A catalytic glutamate, set among three zinc-binding histidines, marks the site on adamalysin-2, a venom metalloproteinase from Crotalus adamanteus. An 81-residue minibinder is modelled against it. All structures and changes in binding described here are predictions, not measurements.

Target: QQNLPQRYIELVVVADRRVFMKYNSDLNIIRTRVHEIVNIINGFYRSLNIDVSLVNLEIWSGQDPLTIQSSSSNTLNSEGLWREKVLLNKKKKDNAQLLTAIEFKCETLGKAYLNSMCNPRSSVGIVKDHSPINLLVAVTMAHELGHNLGMEHDGKDCLRGASLCIMRPGLTPGRSYEFSDDSMGYYQKFLNQYKPQCILNKP

Starting binder, the first working design: GLEEIEAAIKLTMKQLEEVKDDPKKRKEYKDLKRRLYELIERKDDVQLGMEPKADFFFIPDDDDDSDANDKQLNELIAELQ

## Design 1

The binder's helix residue Y37 rests against target C106 and hydrogen-bonds to E107. Its loop residue P52 and strand residue A54 form backbone hydrogen bonds with target L114 and A112, respectively, and A54 touches H147. Are Y37I, P52F and A54T together worth making?

Probably not; binding is predicted to fall sharply. I37 loses target E107, both backbone bonds disappear, and T54 meets target H147 and H153. Disturbed backbone pairing may contribute, but no single replacement can be blamed.

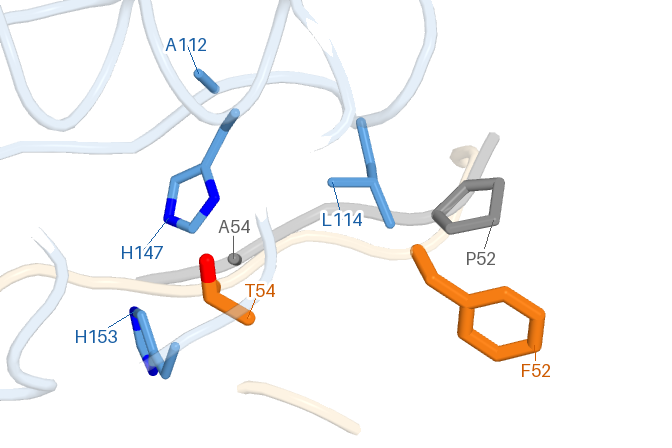
A54T and P52F, with old side chains gray and new ones orange, beside target A112, L114, H147 and H153 in blue. Throughout, dashed lines are the polar contacts of just the one model drawn; only those that persist from model to model count as bonds in the text.

## Design 2

In the binder's strand, K53 lies against target L76, K111 and Y113. Does the K53V variant bind more or less avidly than the working design?

More avidly, by prediction, and it becomes the working design. V53 touches target K111, A112 and Y113. Valine probably helps because it favors strands and removes a positive charge beside the target's K111.

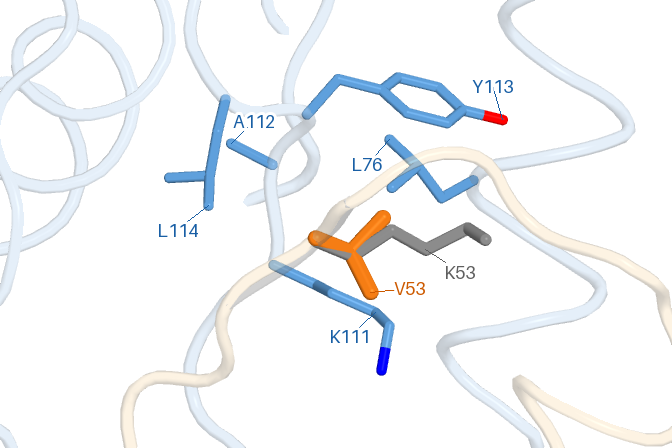
K53V with target L76, K111, A112 and Y113.

## Design 3

Binder P52 now touches target L114 as well as bonding to its backbone. Is P52W a gain, a loss or neutral?

Neutral for predicted binding, so proline stays. Tryptophan keeps both interactions, and its large ring apparently finds nothing more to hold.

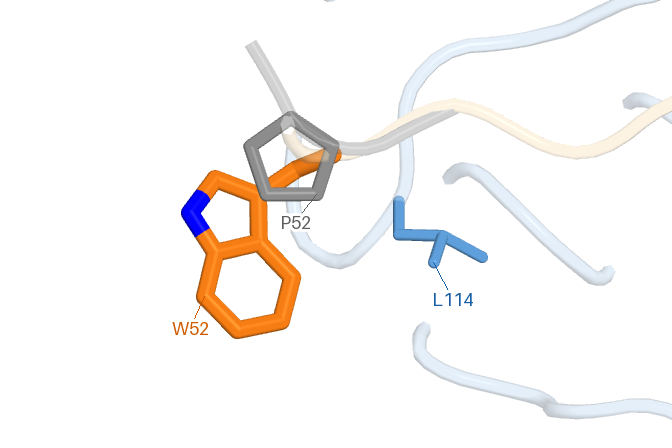
P52W beside target L114.

## Design 4

In the loop after the strand, binder I59 touches target G170 and L171 and pairs with the L171 backbone. True or false: does I59L strengthen binding?

False; predicted binding is essentially unchanged, and isoleucine stays. Leucine keeps the pairing and adds a backbone hydrogen bond to target T172, but loses packing against L171, perhaps an even trade.

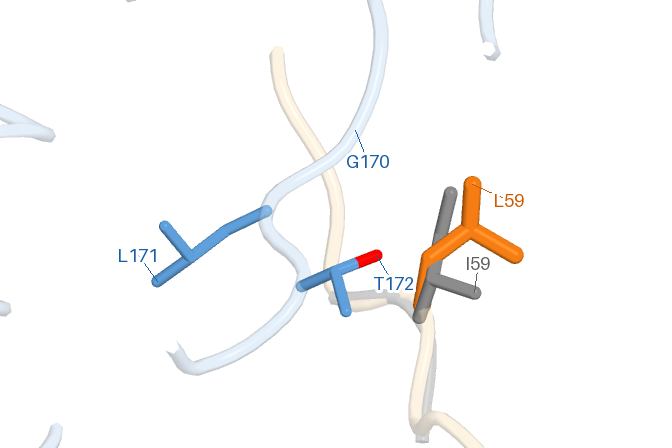
I59L with target G170, L171 and T172.

## Design 5

On the binder's second helix, R34 bonds to the backbone of target C106, E41 contacts target S72, C106 and K111, and D44 forms a salt bridge with target K105. Would R34V, E41N and D44Y hurt the binder's grip?

No, binding is expected to hold steady, and the working design is unchanged. V34 has no lasting contact, N41 meets target C106 and T108, and Y44 only grazes the surface. Two salt bridges go, so they may matter little, or new contacts elsewhere may compensate.

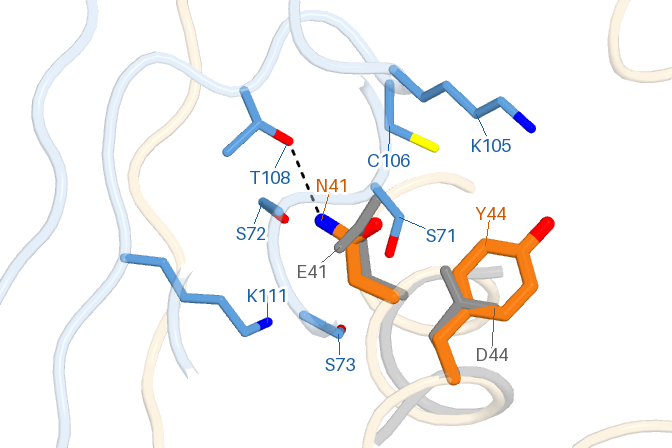
E41N and D44Y near target S72, K105, C106, T108 and K111.

## Design 6

The binder's strand residue D55 forms a salt bridge with target K111, and its backbone bonds to target H153. Is D55T worthwhile?

Not for binding; no change is expected, and aspartate stays. Threonine hydrogen-bonds to target K111 and lies against T108, which plausibly offsets the lost charge pair.

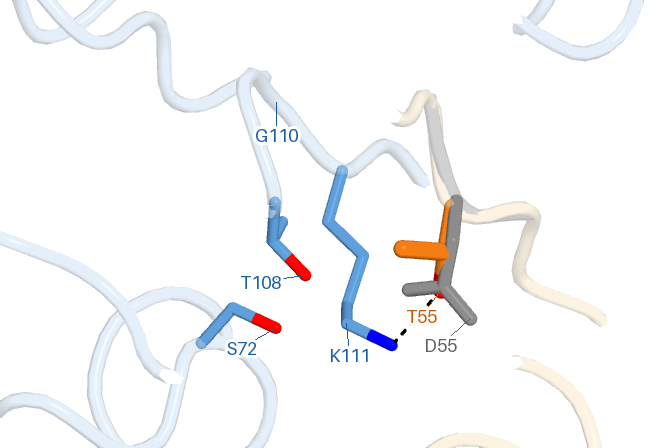
D55T with target S72, T108, G110 and K111.

## Design 7

Binder P52 still rests against target L114 and pairs with its backbone. Does P52A make binding tighter or looser?

Neither, in the prediction, so it is not kept. Alanine gives up the packing but retains the backbone bond, suggesting that the proline ring adds little.

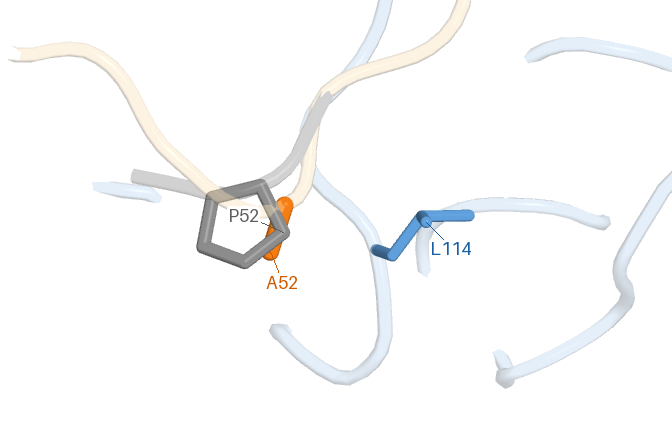
P52A beside target L114.

## Design 8

P52G removes that same binder side chain from beside target L114 altogether. Gain, loss or neutral?

A slight predicted gain, and G52 joins the working design. The backbone bond persists, and no new contact explains the result. Glycine's flexibility may let the loop enter the strand with less strain.

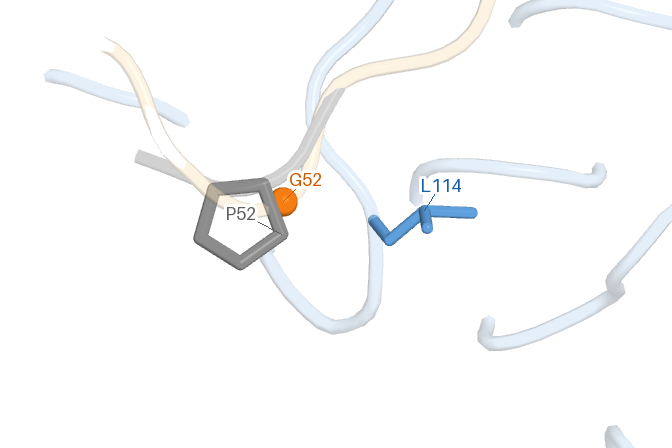
P52G beside target L114.

## Design 9

Binder D55 pairs with target K111, and binder I59 contacts target G170 and L171. On the binder's third helix, Q72 touches target K105 and bonds to the backbones of F104 and E107. Is it true that D55T, I59R and Q72N together strengthen binding?

No; computed binding is about the same, and the set is not adopted. T55 meets target T108 and K111, R59 adds a backbone bond to target T172, and the shorter N72 scarcely reaches target E107. Small gains and losses may cancel.

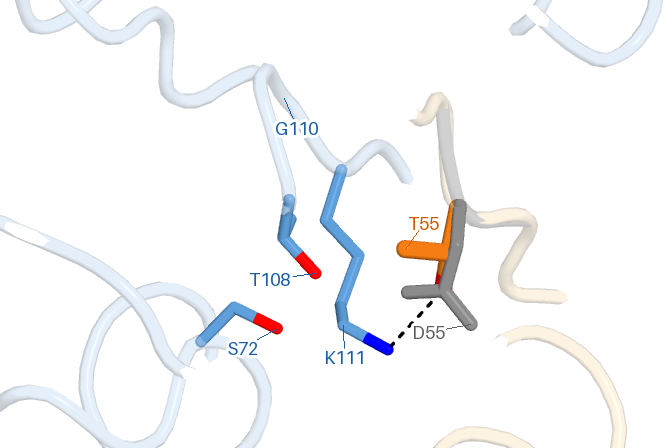
D55T near target T108, G110 and K111.

## Design 10

Binder V53 sits against target K111 and Y113, I59 against target G170, and Q72 against target F104, K105 and E107. Would V53I, I59L and Q72E loosen the hold?

Yes, weaker binding is predicted, so they are dropped. I53 additionally reaches target L76, L59 keeps its backbone pairing, and E72 bonds only to the backbone of target C106. Since I59L alone is neutral, extra bulk at 53 or a negative charge near target E107 seems the likelier cause.

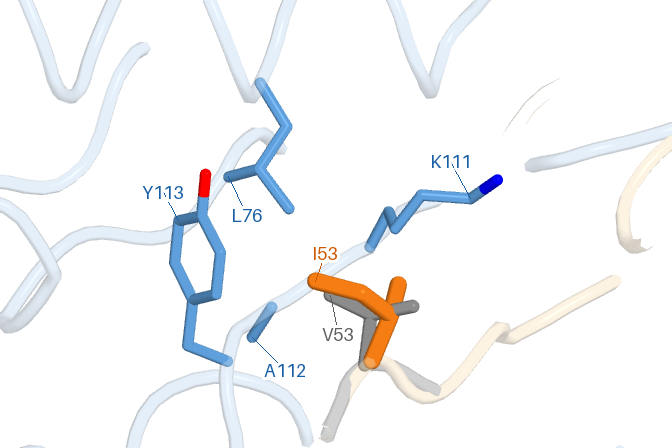
V53I with target L76, K111, A112 and Y113.

## Design 11

The binder's loop residue M50 nestles among target S73, L76, N77 and Y113. Binder G52 and A54 pair with the target backbone, with A54 against target H147. Are M50R, G52V and A54L worth making?

Probably not; predicted binding falls steeply, and the working design stands. The binder cannot be placed reliably, so contacts offer no explanation. Leucine might crowd the target's histidines, though either of the other replacements could be responsible.

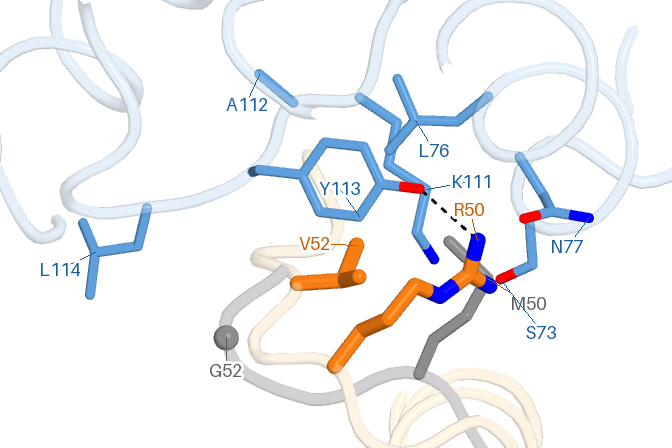
M50R and G52V with target S73, L76, N77, Y113 and L114.

## Design 12

Binder M50 occupies that same patch, while G52 and I59 pair with the backbones of target L114 and L171. With M50H, G52L and I59H, is binding more or less avid?

Less avid, as modelled, and none is kept. Both backbone pairings survive, but H50 contacts only target Y113. Losing methionine's broad packing is a plausible cost, although it cannot be separated from the other changes.

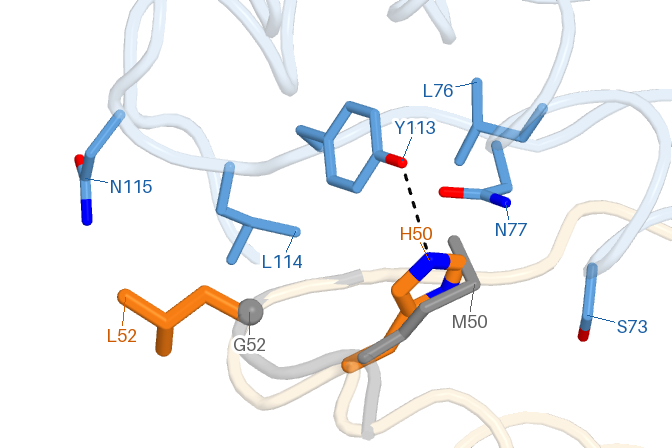
M50H and G52L with target S73, L76, N77, Y113 and L114.

## Design 13

Binder D55 bridges to target K111, I59 lies along target G170 and L171, and the binder's own L76, in its third helix, brushes target K105 and C106. Do D55T, I59R and L76V amount to a gain, a loss or neither?

A slight gain is predicted, and all three enter the working design. T55 touches target T108 and hydrogen-bonds to K111, R59 adds the backbone bond to target T172, and V76 makes no lasting contact. Design 9 shares two of these replacements without improving, so keeping Q72 or shortening residue 76 may make the difference.

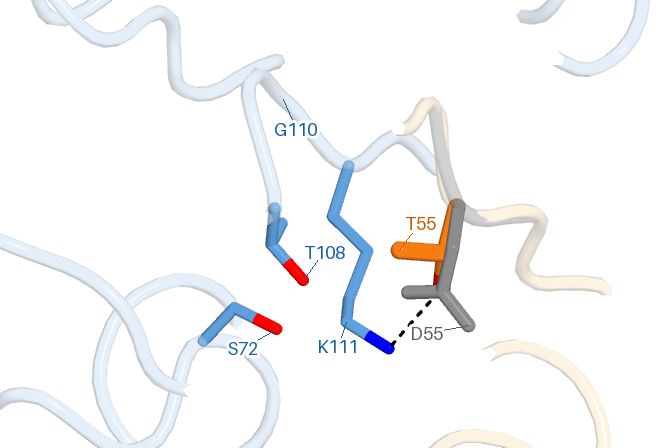
D55T beside target S72, T108, G110 and K111.

## Design 14

Binder R59 touches target G170, and its backbone bonds to target L171 and T172. True or false: does R59L improve binding?

False; predicted binding weakens, and arginine stays. Leucine makes the same contacts, so these do not explain the loss. Arginine may better suit a position next to the binder's own aspartate-rich loop.

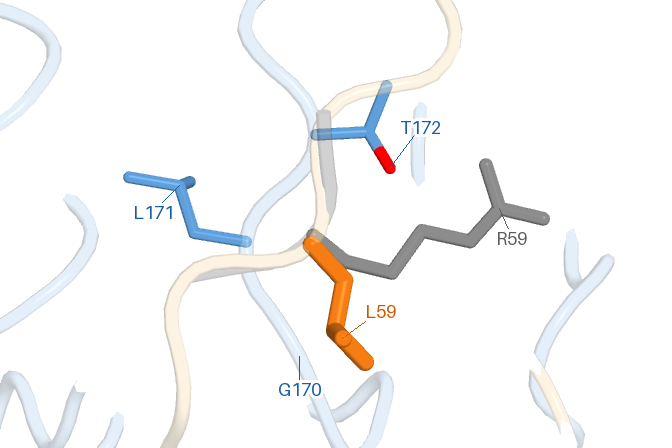
R59L with target G170, L171 and T172.

## Design 15

Binder Y37 lies against target C106 and E107, and T55 against target T108 and K111. Binder F56 pairs with the backbones of target L109 and G110, and sits among T140, H143 and P169 to L171. Would Y37V, T55Y and F56S hurt the grip?

Yes, a large loss is predicted, and they are discarded. The binder shifts: V37 retains only target C106, Y55 moves to target L114, H147 and H153, and S56 bonds to target K111. Emptying the phenylalanine's pocket is a likely contributor, though it is not tested alone.

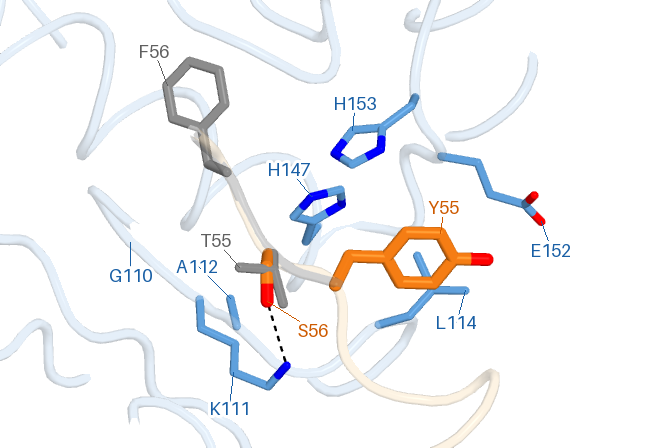
F56S and T55Y with target K111, A112, L114, H147 and H153.

## What the target wants

The best design carries P52G, K53V, D55T, I59R and L76V, and is predicted to bind far better than the start.

Final binder: GLEEIEAAIKLTMKQLEEVKDDPKKRKEYKDLKRRLYELIERKDDVQLGMEGVATFFFRPDDDDDSDANDKQLNEVIAELQ

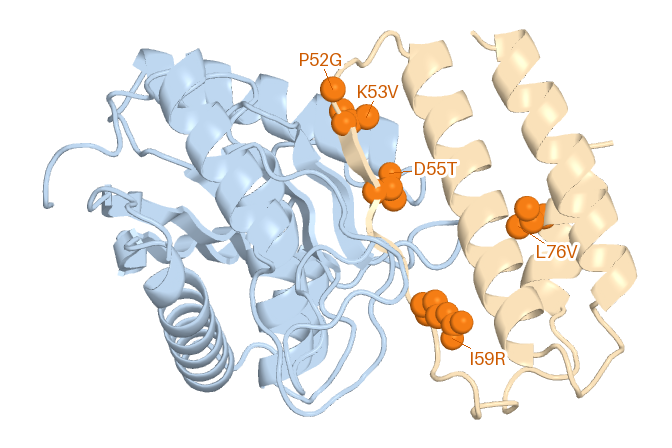
The final complex, with the target pale blue, the binder pale orange and side chains that differ from the start as orange spheres.

The predictions favor a binder whose residues 52 to 59 pair, backbone to backbone, with the target stretches E107 to L114 and P169 to L171. Single replacements support valine over lysine at 53, arginine over leucine at 59 and, slightly, glycine at 52. Position 55 accepts either aspartate or threonine as a polar partner for target K111.

Combined replacements give less certain guidance. They favor keeping the binder's aromatic F56 in its pocket, small A54 beside the histidines, flexible, nonpolar M50 against target Y113, and aromatic Y37 over target C106 and E107. The charged helix positions 34, 41 and 44 appear more forgiving. The predictions argue against sets of changes that enlarge 54, shrink 37 or 56, put a polar residue at 50, or combine a bulkier 53 with an acidic 72.